Scientist: The target is a SWIB domain-containing protein from Verrucomicrobiota, or one domain of it: MGEESSQTKTKRQPSAAFSKPVQPDEKLAAIIGHEPLPRTEITRKLWEYIRSHNLQDPAQKTFIKADDKLKEVFDGRDRVNMFEMTKLVFNHVSK

The starting nanobody, numbered sequentially, is: EVQLVESGGGVVQPGGSLRLSCVASRIFTPDSMMAWYRQTPGNQRDWLATIIFEVVEIYADSVKGRFTVSRDNAKNTVYLQMNSLRPEDTALYYCRDMPDNYWGQGTLVTVSS

The predicted pose of the binder on its target:
Amino acid sequence: MGEESSQTKTKRQPSAAFSKPVQPDEKLAAIIGHEPLPRTEITRKLWEYIRSHNLQDPAQKTFIKADDKLKEVFDGRDRVNMFEMTKLVFNHVSK
Amino acid sequence: EVQLVESGGGVVQPGGSLRLSCVASRIFTPDSMMAWYRQTPGNQRDWLATIIFEVVEIYADSVKGRFTVSRDNAKNTVYLQMNSLRPEDTALYYCRDMPDNYWGQGTLVTVSS
């Protein structure tokens, strides 16, 4: 038993499936940056971008209207449901 | 298989509050996107709120500021705290598991005027 001290308050990592950093590709990185990040952090940054750029469709708030950068992530689509968006975004990461 | 069970519905006066719960039979971790919907007779299900992991909460305009979605991962439970209830909030309330697209059976909320 090495350290007993409170100095070792290292927080436990989240579960392996969503805690490992993943590498955004060029298209996703244009939105959230090039740093490898956990999927939770990618999701947080993506929604920060969506909100700050008013990308939710005001007529149907479950849909996201793509700007030029998001359109690349959406495979050229102008408008996707937030559920589809989650799948599309994580096609743009690598381990 | 995943089963979702909503609870906490009931009859409440206008201006009142209810807290709905949605309990899953299995851990949600790989599909950490949950949503609440409601349905009135003769209408489509209306989206109310989405929670992604524990980090993003998204609300429909009709409920923003009155409803709060939250999650307790230790209990595999998602909550909908409903405040300042109005008669038009009377509906059958559903939780939805995304991306696996599972639905619960619903819990009835009645706001009597």

Colleague: All structures and binding effects here come from computation rather than measurement.

Scientist: What happens when the nanobody's CDR2 has phenylalanine 53 to valine?

Colleague: Predicted binding is reduced. Phe53 lies against the target's Phe18, Thr40 and Thr43, whereas valine loses Thr43. It is probably too short to span this patch.

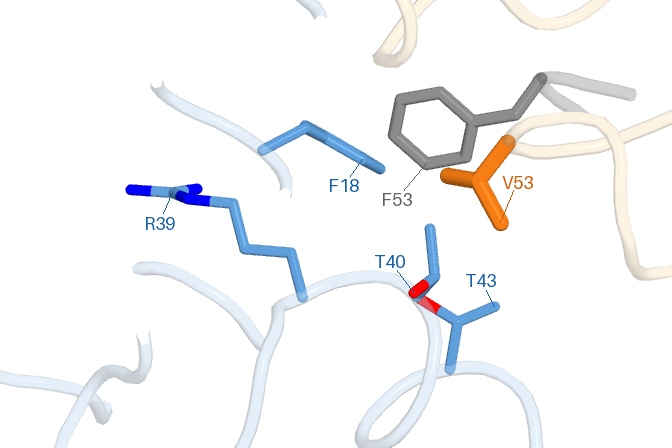
Phenylalanine 53 to valine beside target Phe18, Thr40 and Thr43, with the old side chain gray, the new orange and target residues blue. Throughout, dashed lines are the polar contacts of just the one model drawn; the text goes by what most predictions agree on, which may be fewer bonds.

Scientist: What about threonine 29 to arginine in CDR1, with isoleucine 52 to valine, phenylalanine 53 to tyrosine and isoleucine 58 to leucine in CDR2?

Colleague: Computed binding goes down. On the target, Val52 trades Trp47 for Thr43, Tyr53 trades Phe18 for Arg39, and Arg29 only grazes Phe18. Leu58 keeps the same partners. Giving up aromatic contacts may be the cost, but no mutation can be singled out.

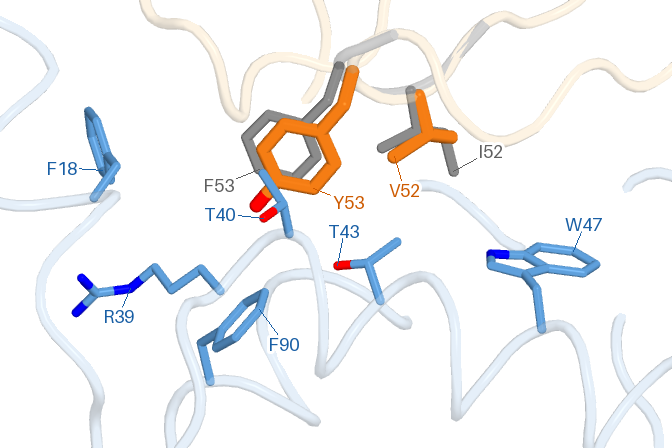
Phenylalanine 53 to tyrosine and isoleucine 52 to valine, with target Phe18, Arg39, Thr43 and Trp47.

Scientist: And proline 30 to glutamate in CDR1, plus methionine 98 to tryptophan, proline 99 to threonine and aspartate 100 to lysine in CDR3?

Colleague: Predicted affinity increases, making this the best design so far. Glu30 retains the contact with target Phe18 and adds a hydrogen bond to Ser19, which proline cannot make. Trp98 offers target Phe83 a broad ring in place of methionine. Thr99 loses target Lys87 and brushes Phe83, while position 100 still has no lasting contact. All four carry forward and share the credit.

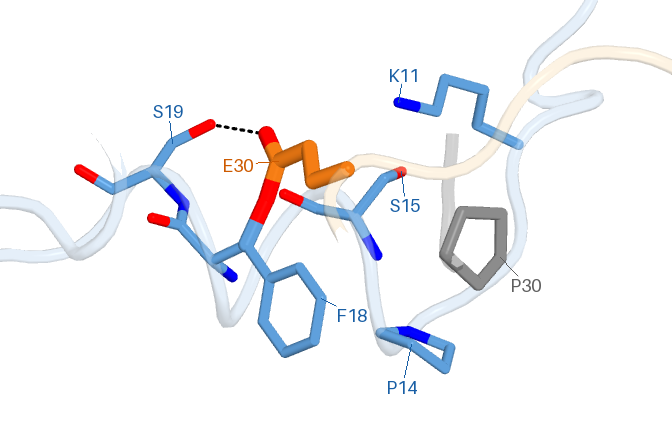
Proline 30 to glutamate near target Ser15, Phe18 and Ser19, with the old binder overlaid on the new pose.

Scientist: Suppose CDR2 takes threonine 50 to isoleucine, isoleucine 52 to leucine, phenylalanine 53 to methionine and isoleucine 58 to leucine?

Colleague: That combination is predicted to weaken binding. Met53 exchanges the target's Arg39 for Phe18 and Phe90, but Leu52 lets go of target Trp47. Positions 50 and 58 keep their partners. The new side chains are all hydrophobic, so I suspect shape matters too.

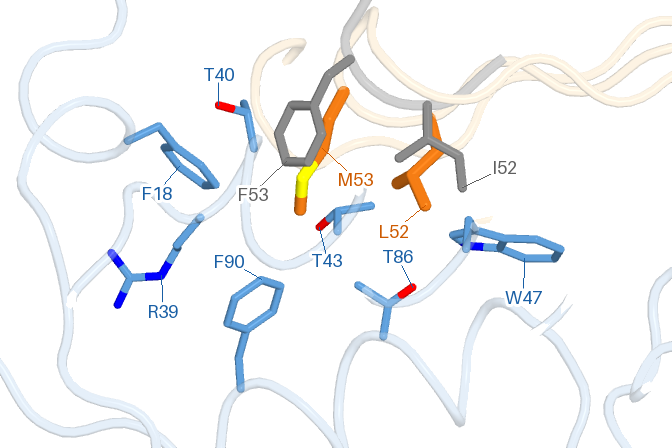
Phenylalanine 53 to methionine and isoleucine 52 to leucine, with target Phe18, Thr43, Trp47 and Phe90.

Scientist: How about isoleucine 27 to aspartate, phenylalanine 53 to methionine, valine 55 to tyrosine and isoleucine 58 to threonine?

Colleague: The nanobody is far less likely to bind, by the model, and has no reliable placement to inspect. Tyrosine might crowd the target's Thr40 and Arg44, which Val55 skims, or polar threonine might suit its Trp47 and Met82 poorly.

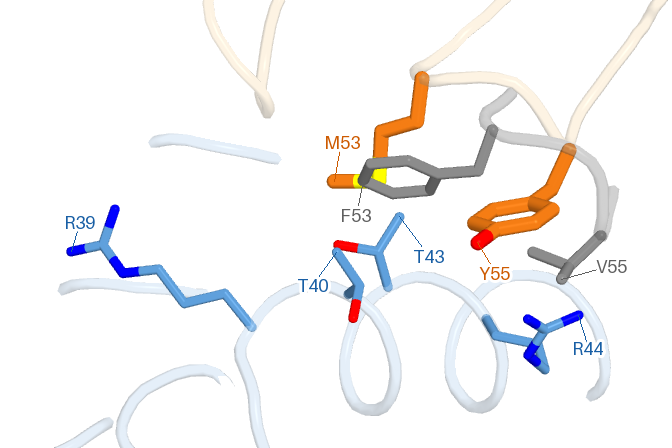
Phenylalanine 53 to methionine and valine 55 to tyrosine, with target Arg39, Thr40, Thr43 and Arg44.

Scientist: What do methionine 33 to valine, in CDR1, and isoleucine 58 to valine do?

Colleague: Predicted binding is essentially unchanged. Val33 leaves the target's Met82 and Phe83 for Thr86, while Val58 still meets its Trp47 and Met82. The nanobody resettles, and new contacts, including a hydrogen bond from Glu30 to target Ser15, may compensate. Neither mutation is kept.

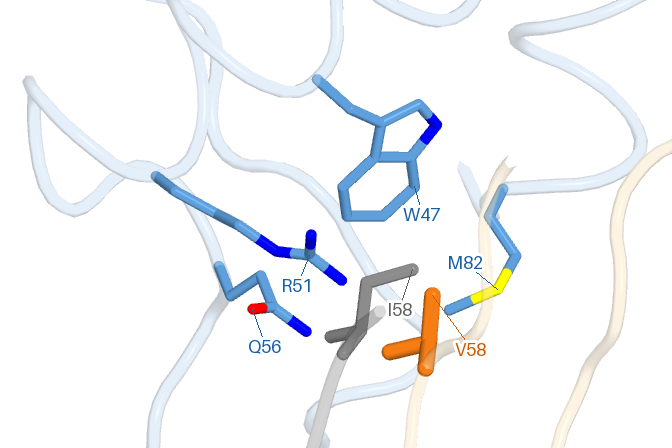
Isoleucine 58 to valine beside target Trp47 and Met82.

Scientist: Now phenylalanine 28 to methionine, valine 55 to glycine, isoleucine 58 to arginine and tyrosine 59 to phenylalanine?

Colleague: Computed binding goes down sharply, and the model cannot place the nanobody with confidence. Arginine puts a charge where Ile58 meets the target's hydrophobic Trp47 and Met82, and glycine may loosen CDR2. Either could contribute.

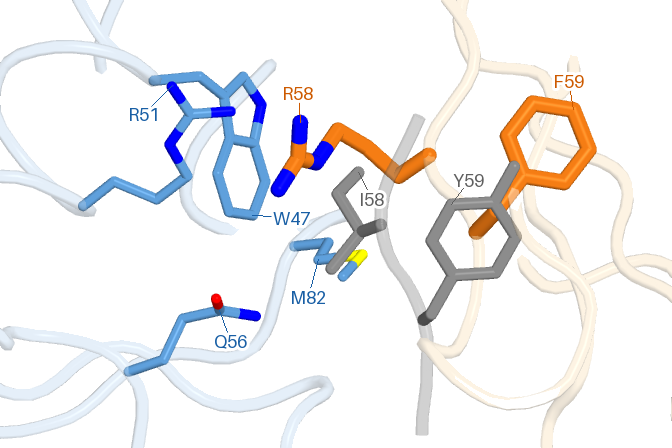
Isoleucine 58 to arginine and tyrosine 59 to phenylalanine, with target Trp47, Arg51 and Met82.

Scientist: And isoleucine 52 to threonine with valine 56 to isoleucine?

Colleague: Predicted affinity decreases greatly. Ile52 rests against the target's Thr43 and Trp47, but the smaller, polar threonine holds neither. Ile56 keeps those same partners and adds Arg44, yet the nanobody moves and Phe53 comes off target Thr40 and Thr43. The pair seems to unseat the loop.

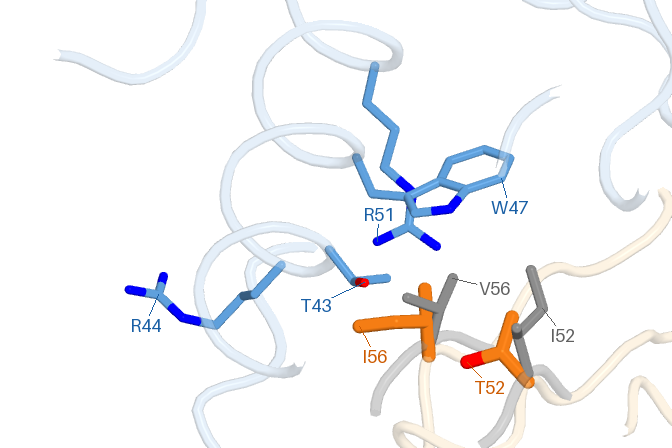
Valine 56 to isoleucine and isoleucine 52 to threonine near target Thr43, Arg44 and Trp47, with the old binder overlaid on the new pose.

Scientist: What does isoleucine 58 to valine do alone?

Colleague: Computed binding stays about level, so it isn't adopted. Valine still reaches the target's Trp47 and Met82, suggesting that isoleucine's extra carbon is dispensable.

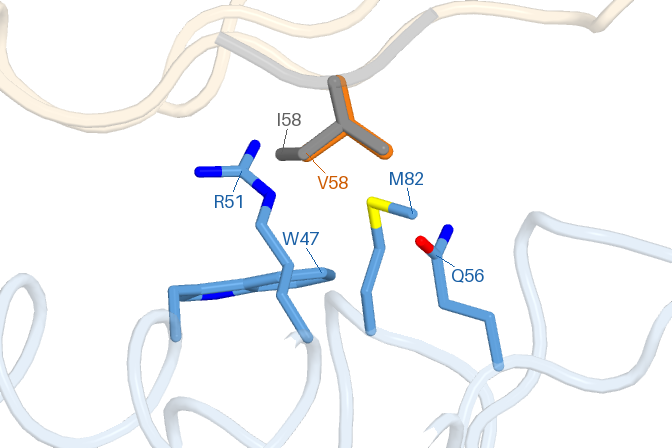
Isoleucine 58 to valine, with target Trp47, Arg51, Gln56 and Met82.

Scientist: What if that mutation joins phenylalanine 28 to isoleucine, methionine 33 to phenylalanine and glutamate 57 to lysine?

Colleague: Together they reduce predicted binding. Phe33 keeps target Phe83 but swaps Met82 for Thr86, and position 28 stays clear of the target. Lys57 preserves the backbone hydrogen bond to target Arg51, though it brings like charges close. That repulsion is only a possible cause.

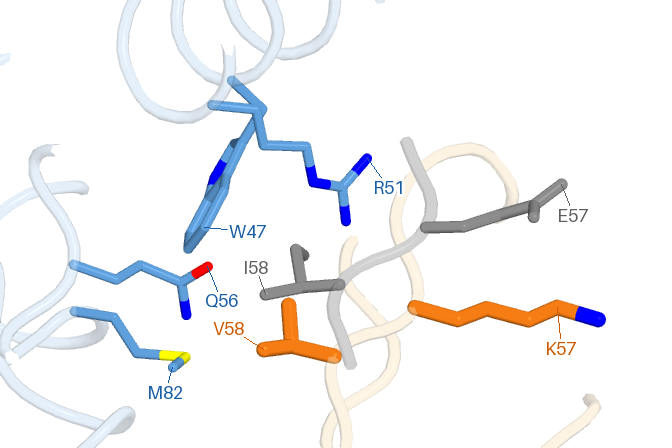
Isoleucine 58 to valine and glutamate 57 to lysine, with target Trp47, Arg51 and Met82.

Scientist: How does a round with isoleucine 27 to tyrosine and glutamate 30 to leucine fare?

Colleague: Predicted affinity hardly moves, and the earlier residues stay. Position 27 has no persistent contact either way. Leu30 loses both target Phe18 and the hydrogen bond to Ser19, so those contacts may be worth less than they look.

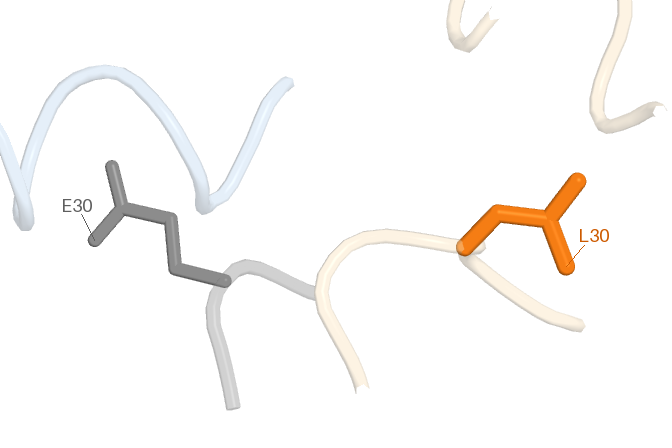
Glutamate 30 to leucine, with the old binder overlaid on the new pose and no target residue near enough to draw.

Scientist: And valine 56 to alanine?

Colleague: Computed binding goes down. Valine bridges the target's Thr43 and Trp47, while alanine reaches only Trp47. The nanobody's Val55 picks up Thr43, apparently without making up for the lost bulk.

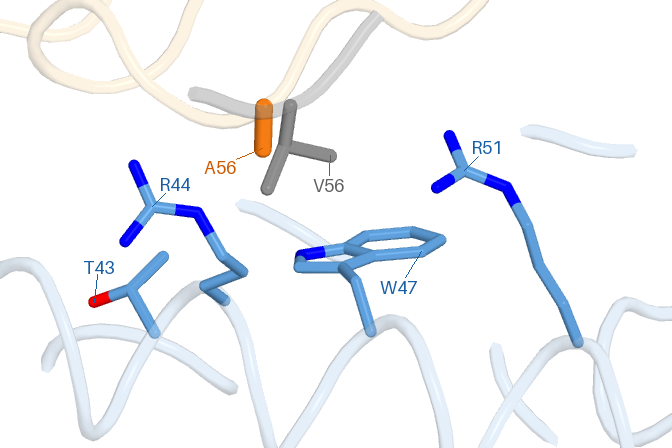
Valine 56 to alanine beside target Thr43 and Trp47.

Scientist: What about valine 56 to tryptophan?

Colleague: It is predicted to weaken binding severely, leaving no trustworthy arrangement of the complex. The space by target Thr43 and Trp47 probably fits a small branched side chain but not a double ring.

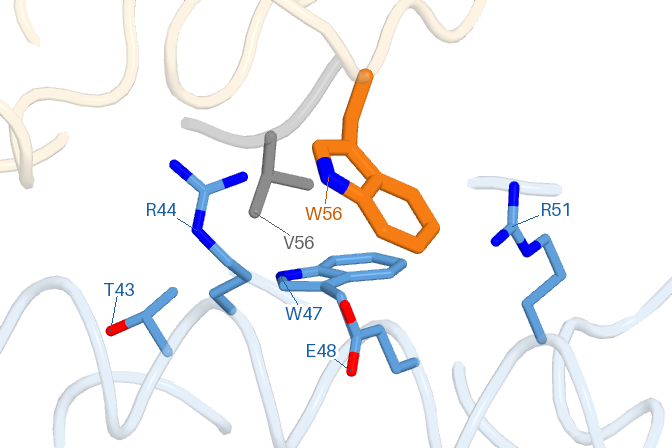
Valine 56 to tryptophan, with target Thr43, Arg44, Trp47 and Glu48.

Scientist: And phenylalanine 53 to glutamate?

Colleague: The nanobody is less likely to bind, by the model. Glutamate touches the target's Phe18 and Thr40 but loses Thr43 and Arg39, forming no salt bridge with that arginine. A charge seems a poor substitute for nonpolar surface here.

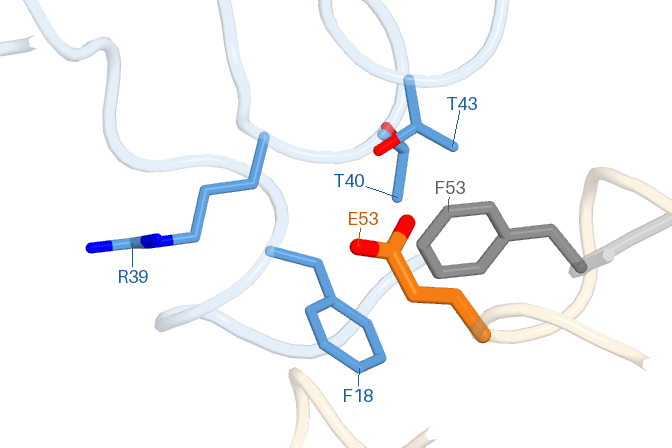
Phenylalanine 53 to glutamate, with target Phe18, Arg39, Thr40 and Thr43.

Scientist: What comes of phenylalanine 53 to methionine with isoleucine 58 to valine?

Colleague: Predicted binding is improved, and this becomes the best design so far. The nanobody repositions, and flexible Met53 gives up target Arg39, keeps Thr40 and Thr43, and reaches Phe18 and Phe90. Val58 keeps its partners and is neutral alone, so methionine probably drives the gain. Its earlier poor rounds may reflect the accompanying mutations.

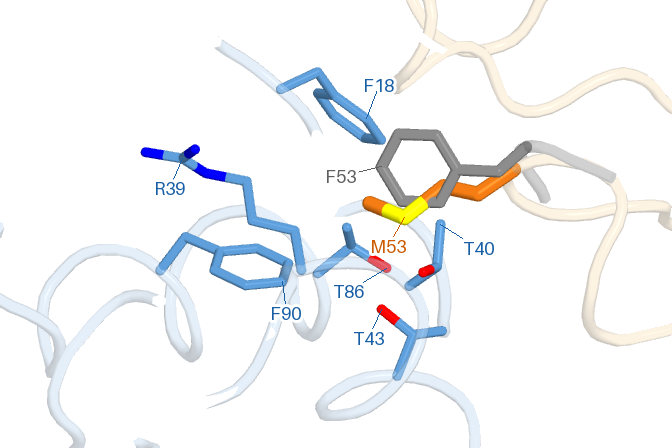
Phenylalanine 53 to methionine among target Phe18, Thr40, Thr43 and Phe90, with the old binder overlaid on the new pose.

Scientist: On that background, what does methionine 33 to phenylalanine do?

Colleague: Computed binding goes up, so it carries forward. The ring keeps the target's Met82 and Phe83, plausibly covering them more fully, and the nanobody's Trp98 gains target Asn81. In the earlier combination Phe33 misses Met82, so its benefit may depend on context.

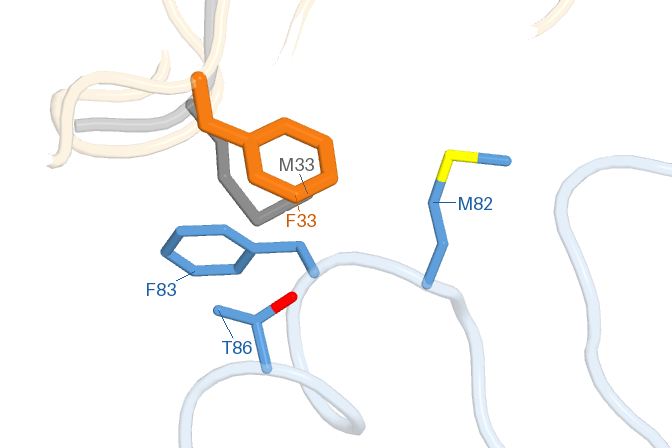
Methionine 33 to phenylalanine beside target Met82, Phe83 and Thr86.

Scientist: And isoleucine 27 to glutamine, phenylalanine 28 to isoleucine, glutamate 54 to glycine and glutamate 57 to threonine?

Colleague: Predicted affinity increases, and all four enter the best design so far. Their own contacts don't explain it: Gln27 loses a faint touch on target Arg12, positions 28 and 54 have no stable partner, and Thr57 keeps the backbone bond to target Arg51. Nearby, Met53 gains target Arg39 and Val56 gains target Arg44, so CDR2 may settle more closely.

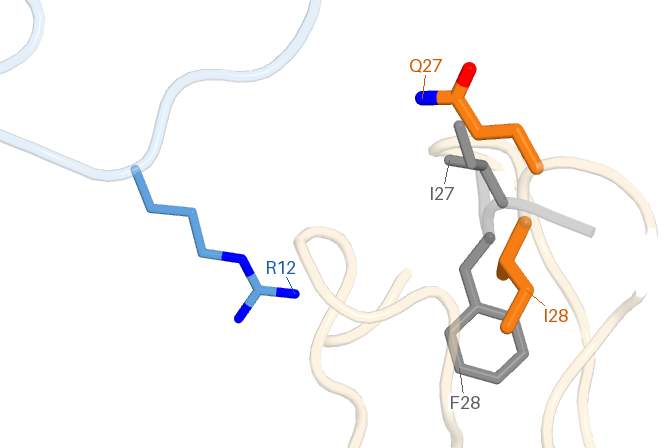
Isoleucine 27 to glutamine and phenylalanine 28 to isoleucine, with target Arg12.

Scientist: What about valine 55 to aspartate?

Colleague: This is predicted to weaken binding. Valine leans on the target's Thr40 and Arg44, whereas aspartate engages neither, despite the arginine's opposite charge. The nanobody shifts, and Glu30 loses its hydrogen bond to the backbone of target Ser15. Nonpolar contact appears to serve better here.

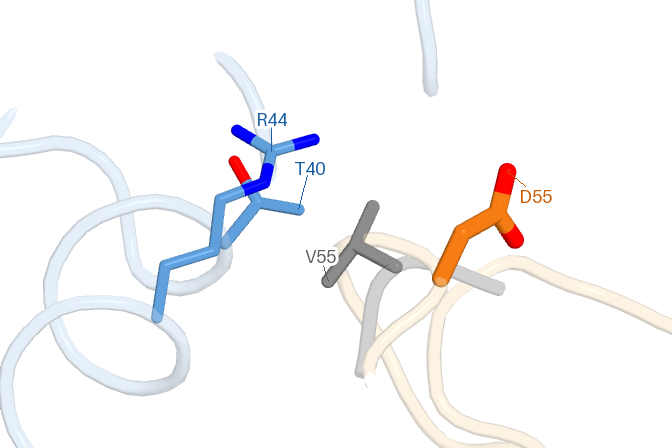
Valine 55 to aspartate beside target Thr40 and Arg44.

Scientist: Which design comes out best overall?

Colleague: The one from the round that introduces Gln27, Ile28, Gly54 and Thr57. It is far more likely to bind than the start, by the model, with a confidently predicted interface: EVQLVESGGGVVQPGGSLRLSCVASRQITEDSFMAWYRQTPGNQRDWLATIIMGVVTVYADSVKGRFTVSRDNAKNTVYLQMNSLRPEDTALYYCRDWTKNYWGQGTLVTVSS

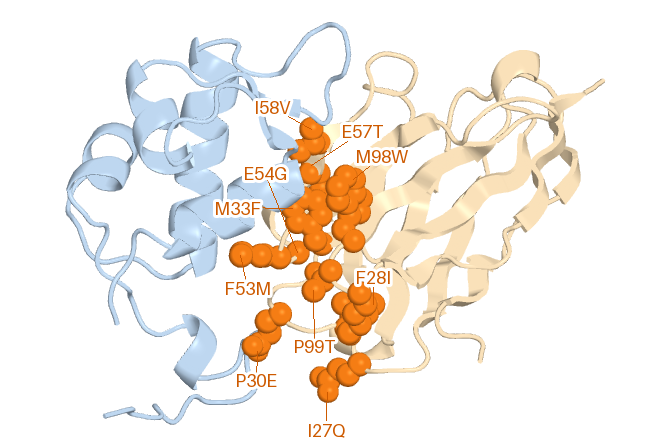
The whole final complex, with the target pale blue, the nanobody pale orange and side chains that differ from the start as orange spheres.

Scientist: So what does this target want from a binder?

Colleague: The predictions favor closely fitted hydrophobic side chains, especially in CDR2. Around the target's Trp47, that means isoleucine at 52, valine at 56, and valine or isoleucine at 58. Methionine at 53 reaches the target's Phe18 and Phe90, valine at 55 covers its Thr40 and Arg44, and phenylalanine at 33 suits its Met82 and Phe83. Trp98 adjoins that patch, though its contribution is never isolated.

Polar contacts complete the modelled interface: the backbone at 57 bonds to target Arg51, framework Asp61 pairs with target Lys61, and the seemingly replaceable Glu30 bonds to target Ser15. The predictions argue against acidic residues at 53 or 55, valine at 53, and shrinking or greatly enlarging 56. Polar residues at 52 or 58 also look risky, though that evidence comes only from combined mutations.